Designing a minibinder against dTDP-4-dehydrorhamnose 3,5-epimerase

The target is dTDP-4-dehydrorhamnose 3,5-epimerase from Actinomycetes, an enzyme of rhamnose biosynthesis. The site spans several strands and their neighboring loops.

The target sequence, possibly one domain of the protein: MEARELAVGGAWAFTPDLHRDDRGLFVSPFEEREFRPLFPVAQVSTSVSRDGVARGVHYARTRPGCAKYVHCARGRVLDFVVDLRVGSPTFGQWDSVELADFRAVYLPAGLGHAFVALEPDSTVCYLLSRGYEPADELAVSLLDPELNLPIPAGAVLSRRDRDAPTLAEALADGLLPHY

The starting design, a 68-residue helical minibinder: RRRYERPIILILEYIERRAGRQSKDDLERDRRMLERFLRRARREGNRRLVRRKERVLAELDRAIAEKQ

Predicted starting complex, target first:
Amino acid sequence: MEARELAVGGAWAFTPDLHRDDRGLFVSPFEEREFRPLFPVAQVSTSVSRDGVARGVHYARTRPGCAKYVHCARGRVLDFVVDLRVGSPTFGQWDSVELADFRAVYLPAGLGHAFVALEPDSTVCYLLSRGYEPADELAVSLLDPELNLPIPAGAVLSRRDRDAPTLAEALADGLLPHY
Amino acid sequence: RRRYERPIILILEYIERRAGRQSKDDLERDRRMLERFLRRARREGNRRLVRRKERVLAELDRAIAEKQ
């Protein structure tokens, strides 16, 4: 397992060891001992996306917040971590990781998560520190002009993600978490 | 701002593969996005990224012209 700190404070990228032989591949994309337990895992969720689907920018403002460990088990995504924490030294900045081959990102509570699926059947698995509740998940627009994420114009978004407020609107309306 | 280099390359490759499937409006939006990152790459002296973006920009311009 190799680890790299991202430019958004507290976020990390991980590359697991892949064990290949003539039968295929074995991998352990998450191991508590190597990762140091940062949160109890309350839920595991999976999305499967066609190429060109984009999801995000999703965050939780709850107390306690929701930390995430996210890996790509099949296909390929460009994964974004966006700092939405009011008062953070990196507020409004983002970093990205190409996730394929069980590569992963860790997001501490308060960060925004998004991705663009670059291949068919891109399978993104989430280990979450708290259970998913629809009312608790908020979004900032993927198309926000200040974030300036490199999202293809033809990307397919859910209605909720298309209608999400801009960063400036979310800030003005007190919707963002605090550092 | 080197952290934007790899993600932009991946997105450019994706856009290039899909240009024939996109509407004229979507291609023009992608072109504007590409131009913003191209200006940044020029300021940073990243010649390889500049050259790649110029190639993709030319492909987008051809695809846009074909949508007439």

On the target, the strands supply Gly52, Leu78, Trp94 and Glu98, while loops supply Asp51, Leu118 and the stretch from Pro150 to Gly154. The binder meets them mainly with its first two helices. All structures and outcomes here come from computation, not measurement. Each candidate is made from, and compared with, the best design so far, called the parent sequence.

What do D26N and R36S do in the second helix? Binder Asp26 rests against target Ala153, and binder Arg36 hydrogen-bonds to target Asn148. The pair is predicted to be harmless but no help, so the parent sequence stays. Asn26 keeps its contact, Ser36 has no lasting partner, and binder Ile8 leaves target Pro150. The bond to Asn148 appears dispensable.

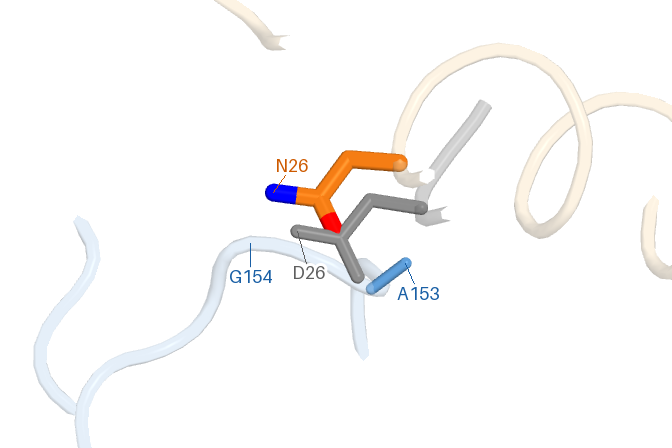
D26N beside target Ala153 and Gly154, with the old side chain gray, the new one orange and target residues blue. Here and below, any dashes link polar atoms that lie close in one sampled model; the text follows the consensus of the predictions, so the two can differ.

How do P7A and R18N fare in the first helix? Binder Pro7 touches target Leu78 and Ser96, while binder Arg18 forms a salt bridge with target Asp51. This candidate is a better predicted binder and becomes the parent sequence. Binder Ala7 still meets Leu78, Asn18 only grazes Asp51, and binder Arg21 takes over the salt bridge. Alanine may suit the helix better than proline, though neither swap is tested alone.

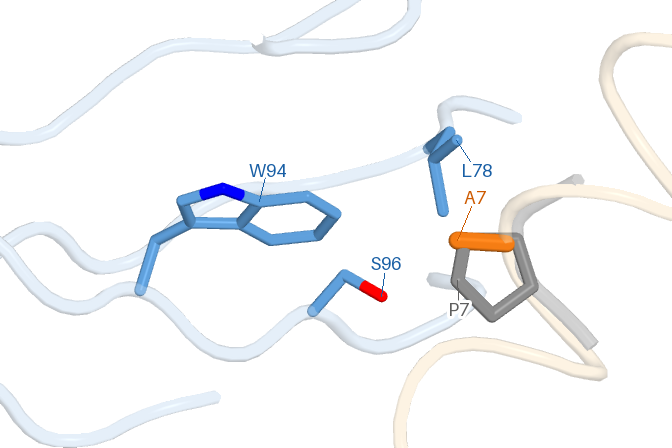
P7A with target Leu78, Trp94 and Ser96.

What happens with R3P and Y14F together? Arg3, in the binder's opening loop, touches target Ala7 and Asp95 and hydrogen-bonds to target Gln93. Tyr14, in the first helix, lies against target Leu118 and Pro152 and bonds to the backbone of target Gly52. Predicted affinity is about the same, and neither swap is kept. Pro3 retains only Asp95, while Phe14 touches target Asp51, Gly52, Leu118 and Pro152. The ring at position 14 seems to matter more than its hydroxyl.

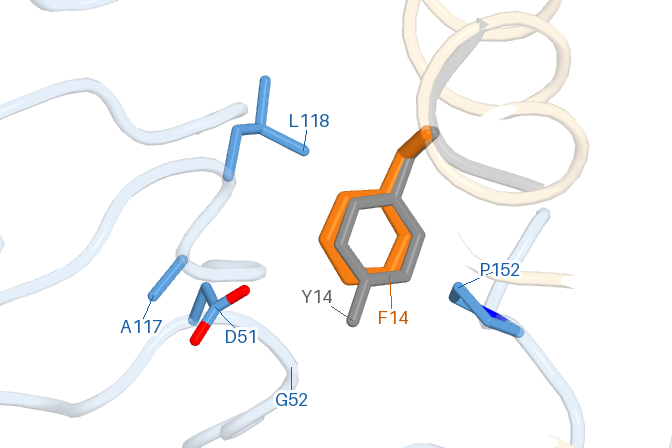
Y14F among target Asp51, Gly52, Leu118 and Pro152.

And what of R3P alone, replacing the arginine that reaches target Ala7, Gln93 and Asp95? The swap is predicted to be harmless, and the parent sequence stands. Pro3 merely brushes target Asp95 and Ser96, suggesting that the arginine's contacts add little in this design.

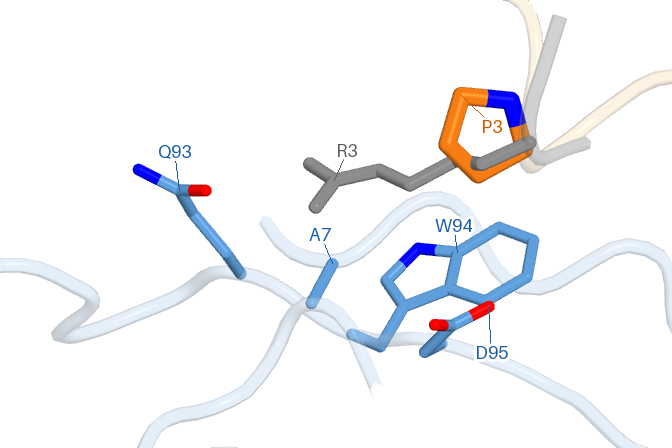
R3P near target Ala7, Gln93, Trp94 and Asp95.

How does the binder respond to I11W, D30L and M33D? Its first-helix Ile11 sits among target Leu78, Pro150 and Pro152. In its second helix, Asp30 touches target Ala153 and bonds to that residue's backbone, and Met33 lies on target Pro150 and Ile151. Predicted affinity is far lower, and the candidate is dropped. It cannot be placed reliably on the target, so its contacts are unknown. Tryptophan may crowd a snug spot, leucine cannot make the side-chain hydrogen bond, and aspartate brings charge to a nonpolar patch. Any of these could be responsible.

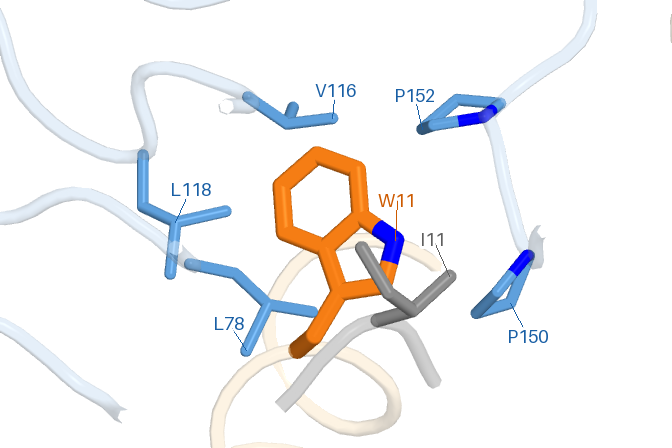
I11W overlaid on the parent's pose, with target Leu78, Val116, Leu118, Pro150 and Pro152.

What comes of N18D, D26V and D30V? Binder Asn18 skims target Asp51, and both binder aspartates touch target Ala153, with Asp30 bonding to its backbone. The result is a far poorer predicted binder and is set aside. No dependable arrangement of the complex emerges. Asp18 might repel Asp51, and valine both favors helices poorly and lacks a hydrogen-bonding side chain. Asp30 has now been replaced in two large setbacks, though never by itself.

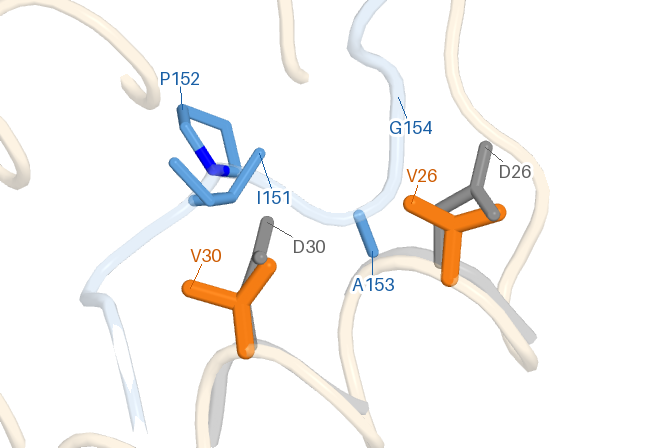
D26V and D30V overlaid on the parent's pose, beside target Ile151 through Gly154.

Where do R6P, R29A and A63E lead? Arg6, early in the binder's first helix, pairs with target Glu98. Arg29 in the second leans on target Ala153, and Ala63 in the third has no regular target partner. Together the swaps are predicted to be helpful, and all enter the parent sequence. Pro6 and Glu63 make no sustained contact, Ala29 hardly reaches Ala153, and binder Asp26 gains target Gly154. These contacts do not readily explain the gain. Reducing the binder's considerable positive charge may contribute.

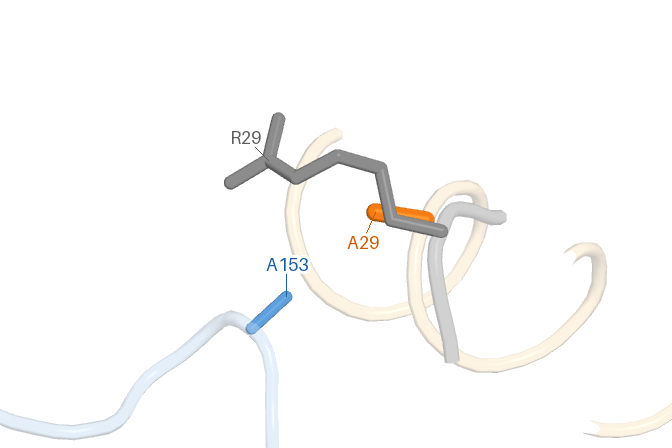
R29A next to target Ala153.

What does K53L do, at a third-helix lysine that makes no consistent contact with the target? Predicted affinity is higher, and the swap is carried forward. Leu53 also stays off the interface. Elsewhere, binder Arg17 gains a hydrogen bond to the backbone of target Leu118, while binder Ile11, Ile15 and Arg21 lose target Val116, Pro152 and Asp51, respectively. The benefit is probably indirect, perhaps through firmer packing of the binder's own helices.

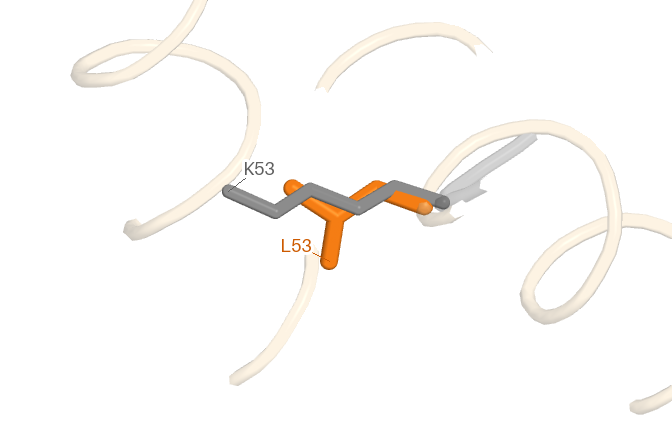
K53L, with no target residue near enough to draw.

How about E13Q, D26L and F37K? Glu13 in the binder's first helix has no stable target contact, binder Asp26 sits by target Ala153, and Phe37 in the second helix covers target Asn148 and Pro150. The combination is predicted to be very harmful and is discarded. Its position on the target is too uncertain to read contacts from. Lysine beside the nonpolar Pro150 may be costly, as may a hydrophobic residue at binder position 26.

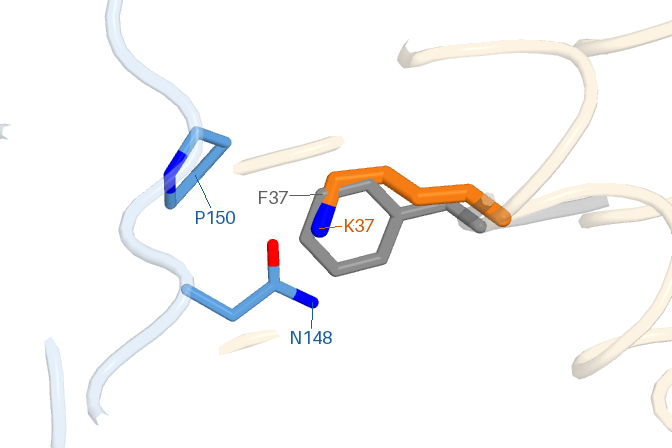
F37K overlaid on the parent's pose, with target Asn148 and Pro150.

What is the effect of L10I and Y14A in the first helix? Binder Leu10 touches target Glu98, and binder Tyr14 rests on target Leu118 and Pro152. This is a poorer predicted binder, so the parent sequence remains. Ile10 reaches target Leu78, Glu98 and Leu118, but Ala14 has no persistent contact. Binder Arg17 also loses its bond to Leu118, and binder Met33 leaves target Ile151. Removing the ring is the likelier cause, although the swaps are not separated.

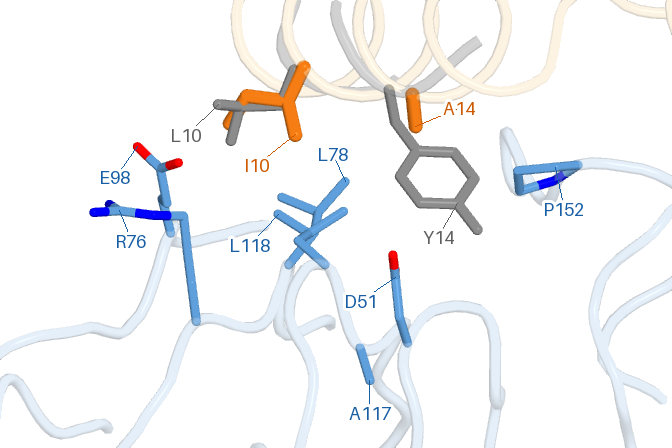
L10I and Y14A with target Asp51, Leu78, Glu98, Leu118 and Pro152.

What follows from R3I and Y14K? Binder Arg3 lies against target Ala7 and Asp95, and binder Tyr14 against target Leu118 and Pro152. Predicted affinity is much lower, and both swaps are left behind. Ile3 keeps only target Ala7. Lys14 forms a salt bridge with target Asp51 but gives up the tyrosine's packing. Since position 3 tolerated proline earlier, the likely lesson is that a charge pair cannot replace the ring.

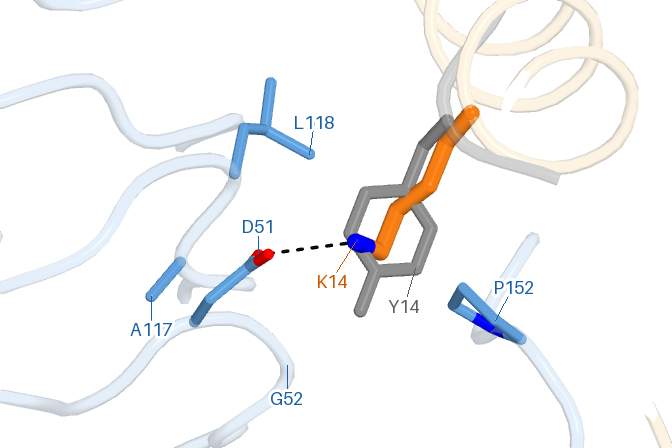
Y14K among target Asp51, Gly52, Leu118 and Pro152.

How does Y14F behave alone, where the tyrosine meets target Leu118 and Pro152? Predicted affinity is essentially unchanged, and the parent sequence keeps tyrosine. Phe14 holds both contacts and adds target Gly52. With the swap isolated, the hydroxyl again looks unnecessary.

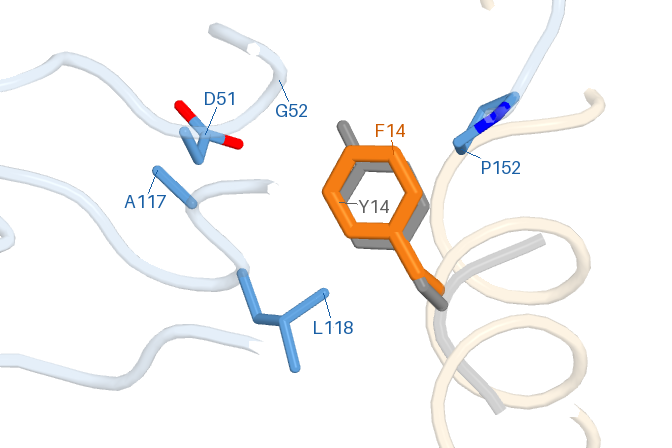
Y14F with target Asp51, Gly52, Ala117, Leu118 and Pro152.

What about Y14R with M33L? Binder Tyr14 covers target Leu118 and Pro152, and binder Met33 spans target Pro150 and Ile151. The candidate is a much poorer predicted binder and is not adopted. Arg14 trades the ring's packing for a salt bridge with target Asp51, and Leu33 touches only Pro150. Binder Leu10 and Arg36 gain target Leu118 and Asn148, respectively, while binder Ile8 loses Pro150 and binder Arg17 loses its hydrogen bond. The resemblance to the lysine candidate points to position 14, though Leu33 may share the blame.

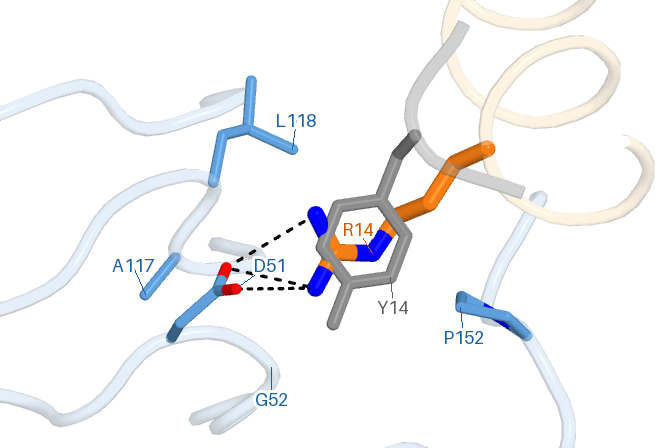
Y14R near target Asp51, Gly52, Leu118 and Pro152.

What do Y14W and F37I bring? The binder's tyrosine sits on target Leu118 and Pro152, and its phenylalanine on target Asn148 and Pro150. Predicted affinity is higher, making this the new parent sequence. Trp14 lies against target Gly52, Leu118 and Pro152 and hydrogen-bonds to target Asp51, while Ile37 has no lasting target contact. Binder Leu10 gains Leu118, binder Ile15 regains Pro152, and binder Ile8 loses Pro150. The indole plausibly helps by offering a broad nonpolar face and a hydrogen-bond donor at once, but a contribution from Ile37 cannot be excluded.

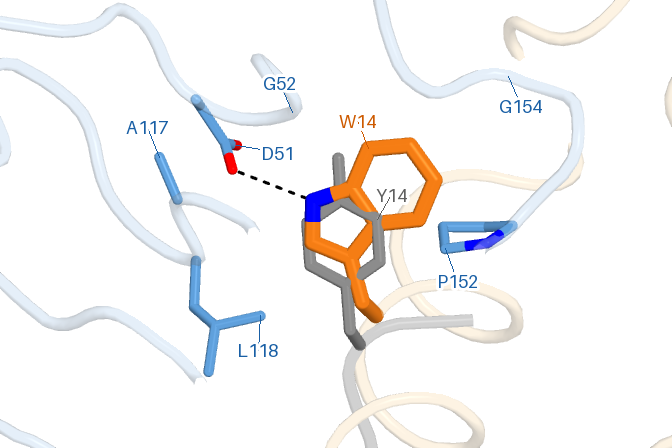
Y14W with target Asp51, Gly52, Leu118, Pro152 and Gly154.

How do R3P and W14F play out? Binder Arg3 touches target Ala7 and Asp95 and bonds to the backbone of target Trp94, while binder Trp14 engages target Asp51, Gly52, Leu118 and Pro152. The pair is predicted to be very harmful, and the parent sequence is retained. Phe14 keeps the packing partners but loses the Asp51 bond, and Pro3 only skims target Asp95 and Ser96. Binder Ala7 leaves Trp94, and binder Ile8 returns to target Pro150. Pro3 and Phe14 were tolerated earlier, so context seems to matter: the design may depend more on tryptophan once Phe37 is gone.

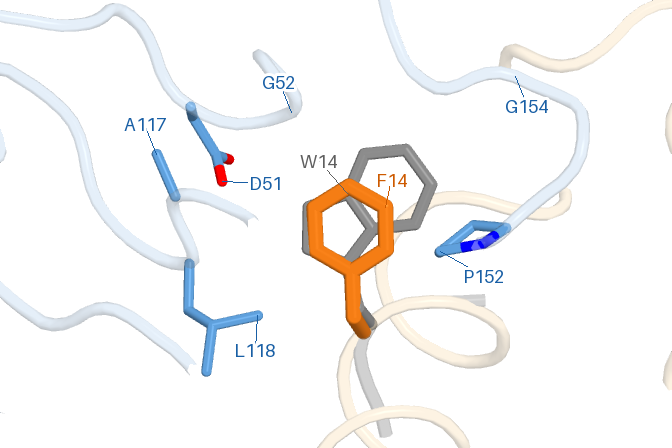
W14F with target Asp51, Gly52, Leu118, Pro152 and Gly154.

The best design overall carries R6P, P7A, Y14W, R18N, R29A, F37I, K53L and A63E. It is a far better predicted binder than the start, and its interface is modelled with confidence.

Its sequence: RRRYEPAIILILEWIERNAGRQSKDDLEADRRMLERILRRARREGNRRLVRRLERVLAELDREIAEKQ

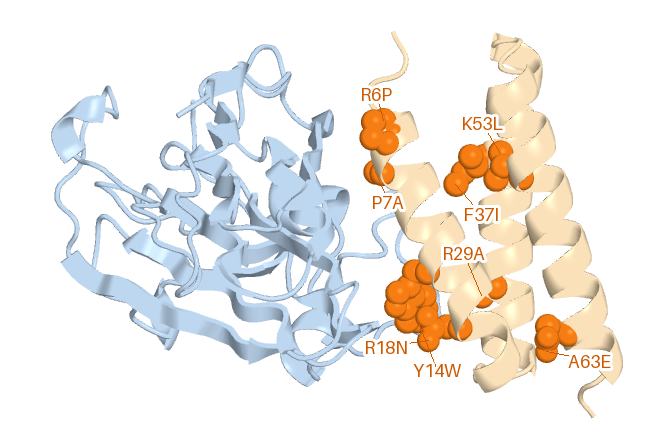
The whole final complex, with the target pale blue, the binder pale orange and side chains that differ from the start as orange spheres.

The predictions favor an aromatic residue at binder position 14, covering target Leu118 and Pro152. Tyrosine and phenylalanine perform alike, and the best design has tryptophan, which also bonds to target Asp51. Around it, nonpolar binder residues Ala7, Leu10, Ile11, Ile15 and Met33 cover target Leu78, Trp94, Leu118 and Pro150 through Pro152, with binder Tyr4 also on Trp94. Binder Arg17 and Asp30 supply hydrogen bonds to the backbones of target Leu118 and Ala153. Away from the interface, leucine is favored over lysine at binder position 53.

The predictions argue against a small or positively charged side chain at binder position 14, even one that pairs with target Asp51. More tentatively, they disfavor great bulk at binder position 11, charge at 33 or 37, and hydrophobic replacements for the aspartates at 26 and 30. All of these warnings come from swaps made in combination.